A tryptophan sits on a helix of the target, a DUF4177 domain-containing protein from Desulfobulbales, close to a strand whose backbone offers hydrogen bonds to a partner. The binder was a 126-residue nanobody (VHH) modelled against this surface. All structures and binding effects here were computed, and experiments would be needed to confirm them.

Target sequence: MKIIIGIFQNKEEVTKFHKYRMLDISSLTEVGPFFSKNQALSWMKELHSQIDNSEVAYIPENGDSKLKWYGFTFEE

Starting nanobody: QVQLVESGGGLVQAGDSLRLSCAASGRTSSINLMAWFRQAPGKEREFVAAIMLRIGFTYYADSVRGRFTISKDNAKNTVNLRMNSLKSEDTAIYYCAAGTSRRIGNFAPPEEYDYWGQGTQVTVSS

The predicted pose of the binder on its target:
Amino acid sequence: MKIIIGIFQNKEEVTKFHKYRMLDISSLTEVGPFFSKNQALSWMKELHSQIDNSEVAYIPENGDSKLKWYGFTFEE
Amino acid sequence: QVQLVESGGGLVQAGDSLRLSCAASGRTSSINLMAWFRQAPGKEREFVAAIMLRIGFTYYADSVRGRFTISKDNAKNTVNLRMNSLKSEDTAIYYCAAGTSRRIGNFAPPEEYDYWGQGTQVTVSS
Repeated sequence: MKIIIGIFQNKEEVTKFHKYRMLDISSLTEVGPFFSKNQALSWMKELHSQIDNSEVAYIPENGDSKLKWYGFTFEE
Repeated sequence: QVQLVESGGGLVQAGDSLRLSCAASGRTSSINLMAWFRQAPGKEREFVAAIMLRIGFTYYADSVRGRFTISKDNAKNTVNLRMNSLKSEDTAIYYCAAGTSRRIGNFAPPEEYDYWGQGTQVTVSS
């Protein structure tokens, strides 16, 4: 079992991502809010370091400073 | 069906550390999420920290981030809260909670937790 990790601001990002990677939506886990991209990145990096079989698979290139951040995982 | 028992509370000085434990018993195999909440006199119960048991990731309230650490001991069905650099504002009854949710934080308000402990008092004096 491999853990797929990402951060996001809008749920549409997760919807598009899980379809692109053909991930099982029933394995979705969500966390938040984080009040900056850096807070979400710190959560993601800590989680990745704790799980040997994991992949950081989704980080938006750009963000909206007016929106909160969230994290997700899937099991592959 | 699930019983949660907190321990480790007490009276300490500001700057001290404490470790709370929450032992889960009963039909615990369905529990995905365990969390600590706290309630100060005259205030609403507030979220402190949570851990997703299957995956092991954690989430903290901003007021405790960097000072508190939630961890699990799978062999003992126990979740711990290590509280460092305690402040008088941390004075409260601390409750352990458990549920089946796969979501933490704003996605998992207190109503998402099916089981609650009786609480343990933490008092931080100046």

Numbering runs sequentially along each chain, with no antibody scheme. In the starting model, the binder's CDR3 ran alongside target residues E30 to G32, while its CDR2 reached across T29 and V31 toward the helix carrying W43 and L47. A script chose the mutations, always in the binder, and each round was compared with the baseline, the best design up to that point.

## Round 1: G56N and R102Y

The short version for G56N with R102Y: likely worse binding. Binder G56, in CDR2, had only grazed target Q50. R102, in CDR3, had hydrogen-bonded to target T29, paired backbones with E30 and formed a salt bridge with E75. The variant could not be placed reliably. Tyrosine cannot supply that positive charge, a plausible cause, though the two mutations were not separated. The baseline stayed.

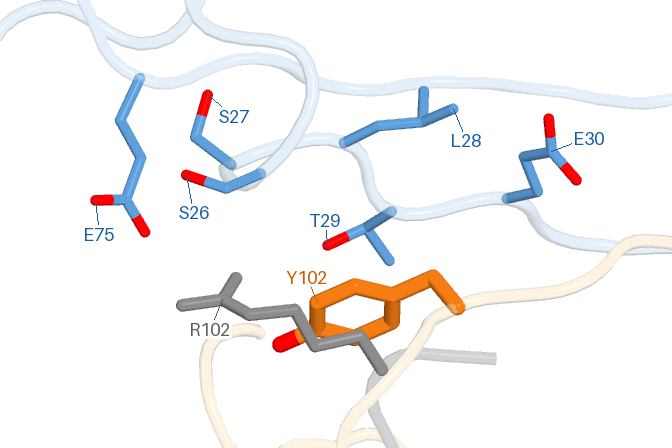
R102Y near target T29, E30 and E75, with the old side chain in gray, the new one in orange and target residues in blue. The close-ups each come from a single predicted structure, whose polar contacts are dashed; only those that persist from model to model count as bonds in the text.

## Round 2: R102P and I104V

Our model estimated that R102P with I104V diminished binding. Both CDR3 positions had bonded to the target backbone, R102 at E30 and I104 at E30 and G32, much as neighboring strands do in a sheet. Proline lacks both an amide hydrogen and a charge, and valine is shorter than isoleucine. Either change could have contributed, but no dependable pose emerged to show how. Neither was kept.

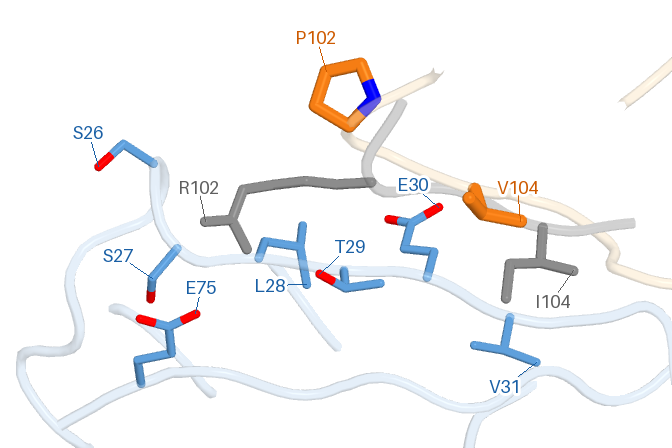
R102P and I104V beside target T29, E30, V31 and E75.

## Round 3: I55R and F57Y

I55R and F57Y in the binder, when compared with the baseline, produced looser predicted binding. In CDR2, I55 had brushed target T29, L47, I51 and T73, and F57 had rested against T29, V31, W43, L47 and T73. The variant's placement was uncertain. A charge and a hydroxyl may have been costly to bury on this largely nonpolar patch. Both were dropped.

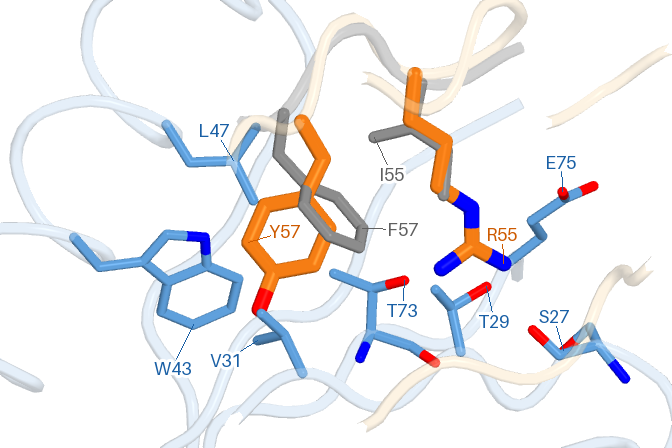
F57Y and I55R, laid onto the earlier pose, near target T29, V31, W43, L47 and T73.

## Round 4: G56Q

The short version for G56Q: likely no change in binding. The glycine had lightly touched target Q50, and the glutamine made no persistent contact. The position apparently had room for a neutral side chain but offered it no partner. The baseline kept glycine.

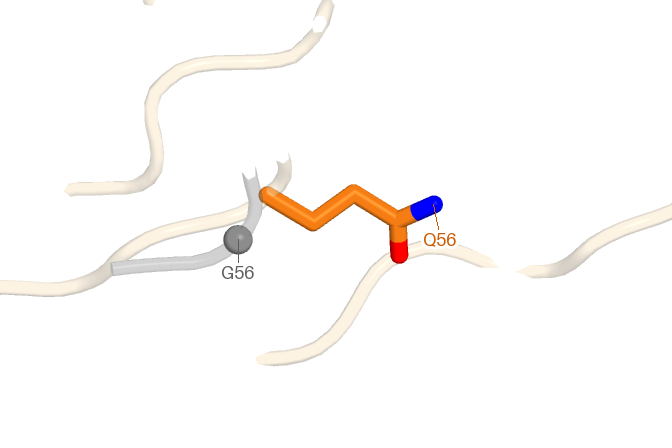
G56Q, with no target residue close enough to be drawn.

## Round 5: Y59L and R102N

Our model estimated that Y59L with R102N weakened binding. Binder Y59, in CDR2, had lain along target V31 through F34 and hydrogen-bonded to the P33 backbone. Leucine cannot make that side-chain bond, and asparagine at 102 lacks the reach and charge for a salt bridge with target E75. Either loss might explain why the model found no convincing pose. The baseline was unchanged.

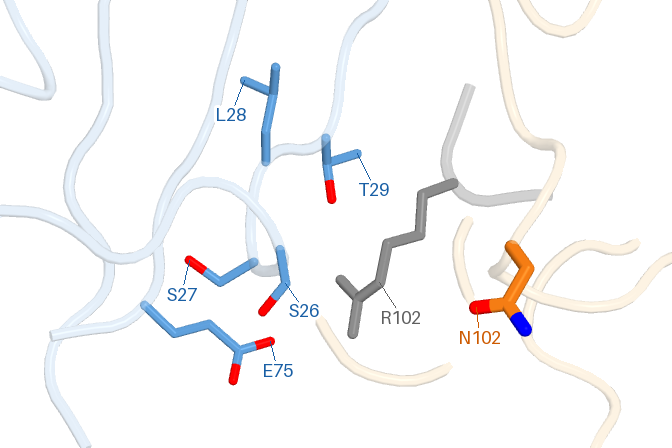
R102N, laid onto the earlier pose, near target S27, T29 and E75.

## Round 6: R102Y and F107R

R102Y and F107R in the binder, set against the baseline, gave looser predicted binding. The variant again gave up the arginine paired with target E75, and it put a charge where F107, in CDR3, had leaned on target E30, V31 and Y70. Its pose was unresolved. R102Y had now fared poorly with two different partners, which cast suspicion on it without isolating it. Neither mutation was kept.

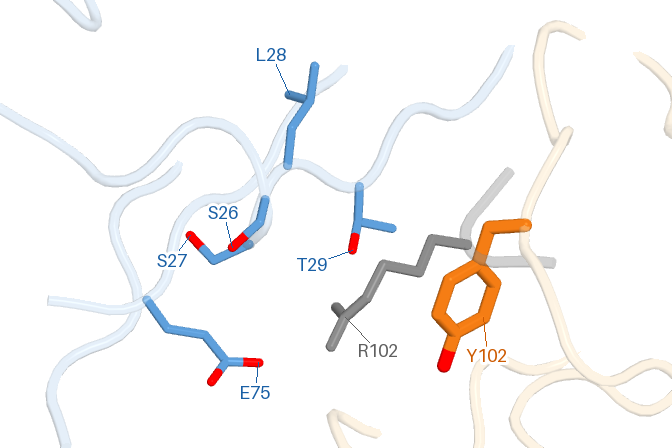
R102Y, laid onto the earlier pose, near target S27, T29 and E75.

## Round 7: N106S and F107D

The short version for N106S with F107D: likely better binding. In CDR3, S106 kept the backbone bond to target G32 but lost the asparagine's contact with P33. D107 touched P33 instead of the phenylalanine's E30, V31 and Y70. Binder Y59 also gained a hydrogen bond to the target's G32 backbone. Smaller side chains may have let the loops settle better along the strand, though neither mutation could be credited alone. The pair entered the baseline.

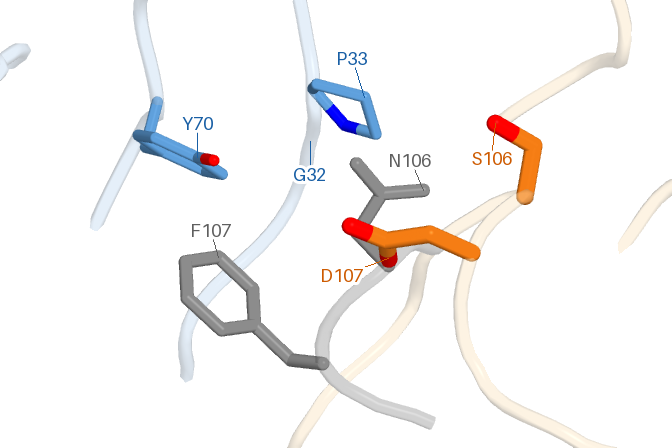
F107D and N106S near target G32, P33 and Y70, with the old binder laid onto the new pose.

## Round 8: Y59T

Our model estimated that Y59T greatly diminished binding. In this baseline, the tyrosine covered target V31, G32 and F34 and hydrogen-bonded to the backbone of G32 and P33. Threonine also carries a hydroxyl, but on a much shorter side chain that probably could not reach those partners. No reliable pose was found, and Y59 stayed.

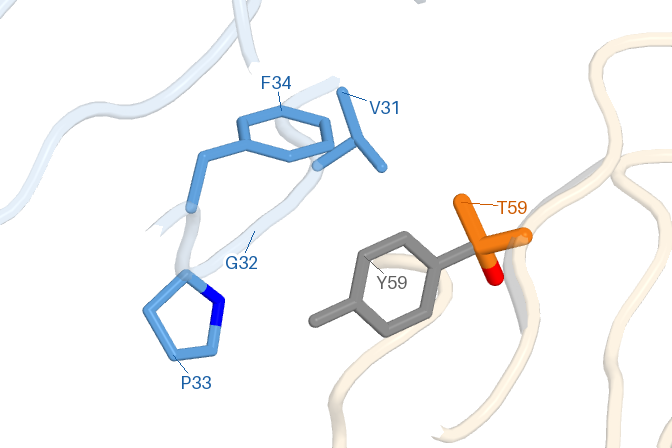
Y59T, laid onto the earlier pose, near target V31, G32, P33 and F34.

## Round 9: M52R

M52R in the binder, when compared with the baseline, produced far looser predicted binding. The CDR2 methionine had sat against target T29, and the variant could not be docked with any certainty. Arginine may have been too bulky or too charged for a spot so near binder R102, which also met T29. M52 was retained.

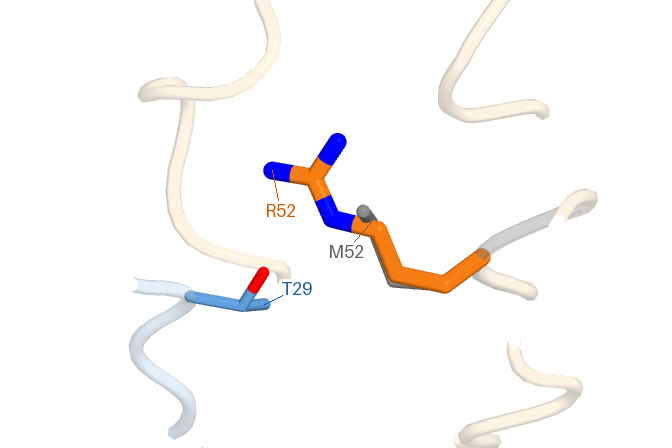
M52R, laid onto the earlier pose, beside target T29.

## Round 10: F57I

The short version for F57I: likely much better binding. The phenylalanine had contacted target T29, V31, L47 and T73. Isoleucine kept T29, L47 and T73 and exchanged V31 for W43, while binder R54 stopped resting against target E75. In this pose, a compact, branched hydrophobe seemed to fit between strand and helix better than the ring had. F57I joined the baseline.

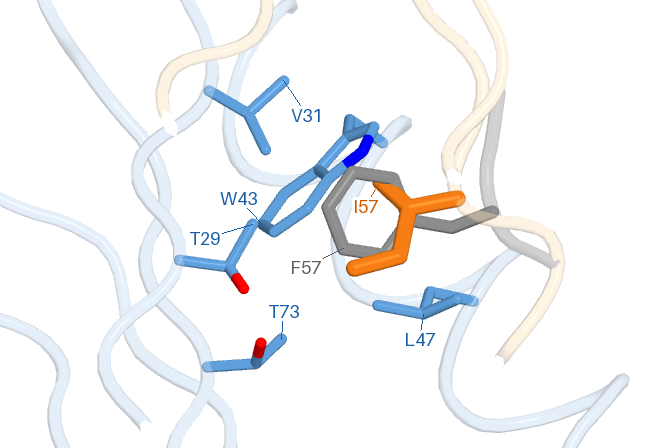
F57I among target T29, V31, W43, L47 and T73.

## Round 11: I104Y and D107Q

Our model estimated that I104Y with D107Q sharply diminished binding. Binder I104 had nestled against target T29 and V31 while pairing with the E30 and G32 backbone. D107 had touched target P33 and hydrogen-bonded to Y70. A large ring may have crowded the strand pairing, or the neutral glutamine may have served Y70 less well. With no trustworthy pose, the cause remained open. Both were discarded.

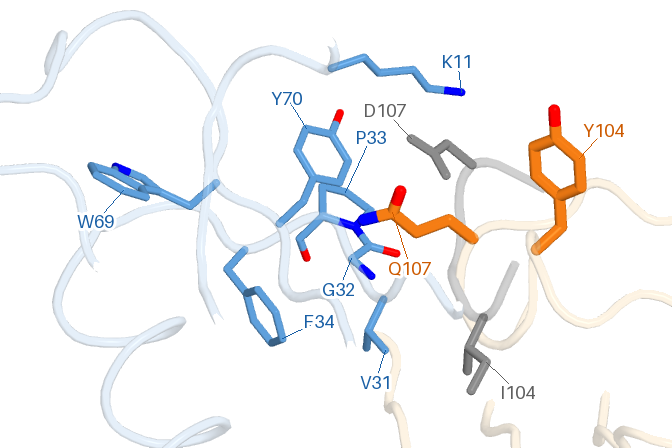
I104Y and D107Q, laid onto the earlier pose, near target V31, G32, P33 and Y70.

## Round 12: I57F and G99L

I57F and G99L in the binder, compared with the baseline, produced tighter predicted binding. The restored phenylalanine sat differently than before, keeping target W43 and L47 but leaving T29 and T73 for E46 and Q50 on the helix. Binder T58 gained side-chain and backbone hydrogen bonds to target Q50, and R102 reached the S26 backbone. In exchange, binder R54 lost its salt bridge with target E75, and Y59 came away from V31 and G32.

Position 99, in CDR3, had no lasting target contact before or after. Since isoleucine had beaten phenylalanine when 99 was glycine, the leucine may have reshaped the loops so that the ring found a better seat, although G99L was never tried alone. Both mutations were carried forward.

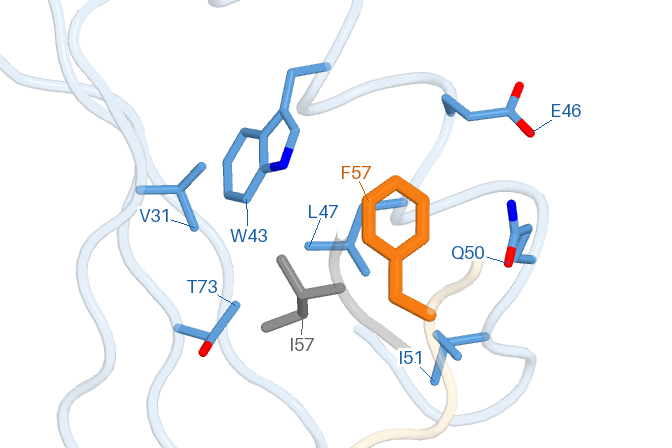
I57F near target W43, E46, L47 and Q50.

## Round 13: R102Q and G105L

The short version for R102Q with G105L: likely much worse binding. Q102 still bonded to the target backbone at S26 and E30 and added L28, but it lost the arginine's contacts with S27, T29 and E75. L105, in CDR3, only skimmed target G32 and P33, and binder S106 lost touch with F34. Hydrogen bonds alone apparently did not replace the charged arginine, though the leucine may have shared the blame. The baseline stood.

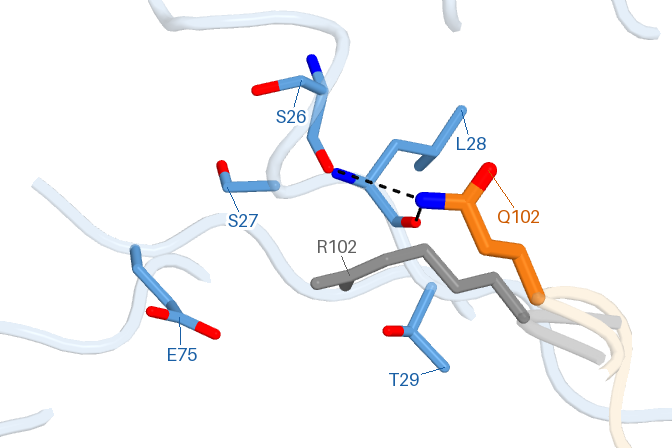
R102Q near target S26, S27, L28, T29 and E75.

## Round 14: G56R

Our model estimated that G56R strongly reduced binding. Glycine had grazed target Q50 and I51, arginine grazed only Q50, and binder I55 gained contact with I51. These small shifts did not explain so large a drop. Glutamine had been tolerated here in an earlier baseline, so either the charge or the rearranged loop may have mattered. G56 stayed.

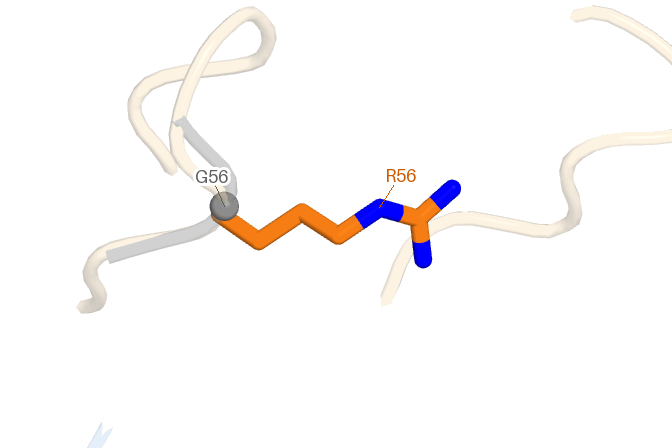
G56R, with no target residue near enough to be drawn.

## Round 15: T58N and S106D

T58N and S106D in the binder, relative to the baseline, gave much looser predicted binding. N58 kept the backbone bond to target Q50 but lost the side-chain one. D106 retained the backbone pairing with target G32 and the contact with F34, but lost the serine's snug fit on G32 and its bond to the P33 backbone. Aspartate cannot donate a side-chain hydrogen bond as serine does. New contacts between binder Y59 and target W43 evidently did not compensate, and neither mutation was kept.

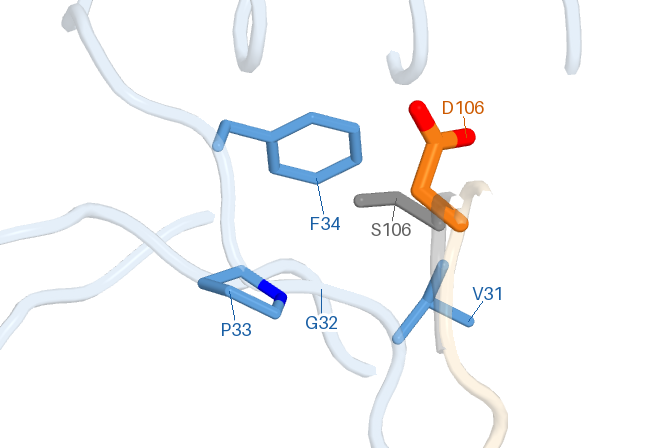
S106D beside target V31, G32, P33 and F34.

## Round 16: R54M and G105D

The short version for R54M with G105D: likely far worse binding. Either residue at binder position 54 only brushed target M1 and E75, and D105 made glancing contact with G32 and P33. The clearer losses lay nearby: binder R102 let go of the target's S26 backbone and its close fit on S27, and S106 lost its backbone bond to G32. Replacing the flexible glycine may have distorted CDR3, though removing a positive charge near target E75 could also have hurt. The baseline held.

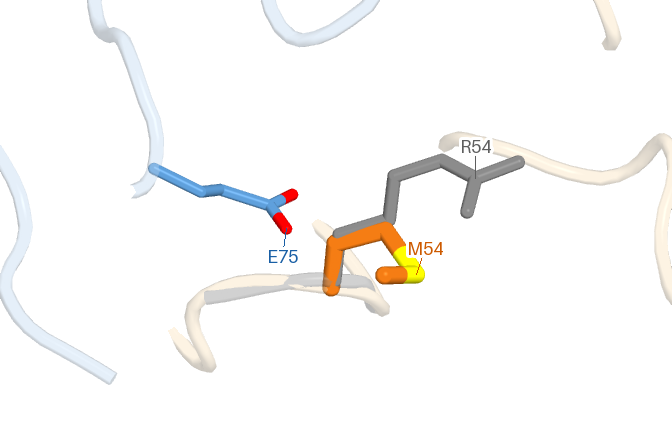
R54M near target E75.

## Round 17: Y59T and P109A

Our model estimated that Y59T with P109A boosted binding. Neither position, in CDR2 and CDR3 respectively, held a stable target contact before or after, so the contacts did not explain the gain. Y59T had been very costly in round 8, when the tyrosine was bonded to the target. By now those bonds were gone, which probably made it replaceable. Alanine may have relaxed CDR3, but its effect was not isolated. Both entered the baseline.

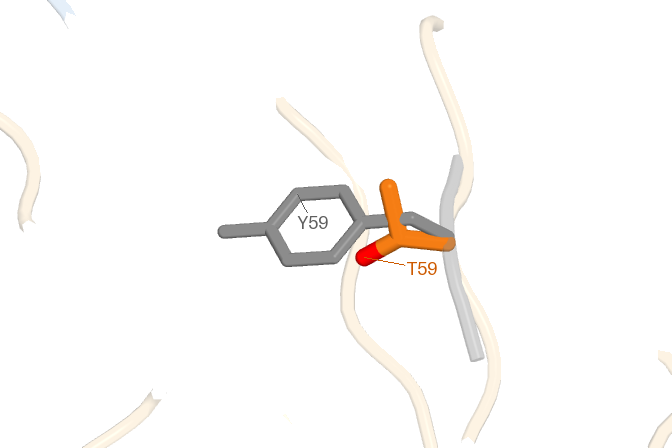
Y59T, with no target residue within drawing distance.

## Round 18: R102V

R102V in the binder, when compared with the baseline, produced far looser predicted binding. The arginine had hydrogen-bonded to target S26, S27 and T29, paired backbones with E30 and formed the salt bridge with E75. A short, nonpolar valine offers none of that side-chain chemistry, and the model could not settle on a pose. This single mutation supported the inference that the earlier replacements of R102 had been costly too. R102 stayed.

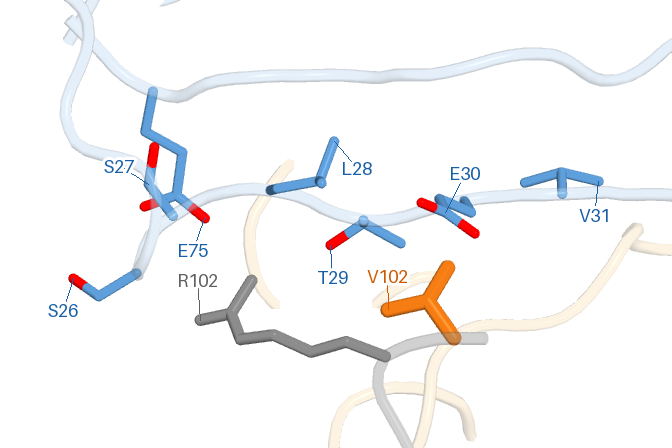
R102V, laid onto the earlier pose, near target S26, S27, T29, E30 and E75.

## Round 19: I104R and S106T

The short version for I104R with S106T: likely much worse binding. Binder I104 had rested on target T29 and bonded to the E30 and G32 backbone, while S106 had fitted against G32 and F34 and bonded to the G32 and P33 backbone. The variant had no credible placement. A long charged side chain at 104 or an extra methyl at 106 could have disturbed this close pairing. Neither was adopted.

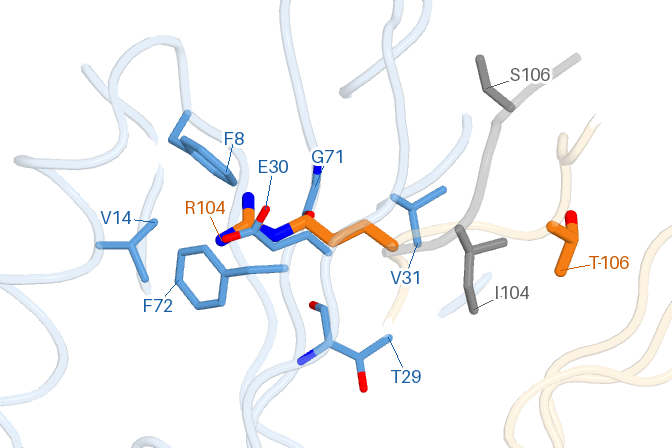
I104R and S106T, laid onto the earlier pose, near target F8, T29, E30, V31 and F72.

## The overall best design

The best design came from round 17 and carried Y59T, G99L, N106S, F107D and P109A, with position 57 back at phenylalanine. It was predicted to bind far better than the start, with a confidently modelled interface.

Final nanobody: QVQLVESGGGLVQAGDSLRLSCAASGRTSSINLMAWFRQAPGKEREFVAAIMLRIGFTTYADSVRGRFTISKDNAKNTVNLRMNSLKSEDTAIYYCAALTSRRIGSDAAPEEYDYWGQGTQVTVSS

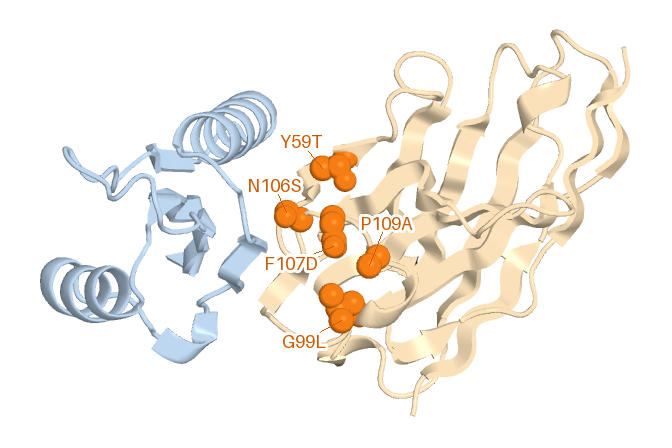
The whole final complex, with the target in pale blue, the binder in pale orange and the side chains that differ from the start as orange spheres.

## What the target wants from a binder

The predictions favored a CDR3 that paired backbones with target E30 and G32 through binder positions 102, 104 and 106. Arginine at 102 had the clearest support, its length and charge linking target S26, S27, T29 and E75, and every variant that replaced it fared worse. Isoleucine at 104, glycine at 105 and a small hydrogen-bond donor, serine, at 106 were also favored, although these positions were only changed in pairs.

On the helix side, the predictions favored a hydrophobe at binder position 57 against target W43 and L47: isoleucine in one setting, phenylalanine alongside L99. Binder T58 supplied hydrogen bonds to target Q50, and in the final model I55 met target I3 and R54 again formed a salt bridge with E75. Tyrosine at binder position 59 appeared necessary only while it engaged the target's G32 and P33.

The predictions argued against arginine at binder positions 52 and 56 and, less directly, against bulky or charged side chains at 104 to 106. Binder R103 remained near the like charge of target K11, but it was never mutated, so any cost was unknown.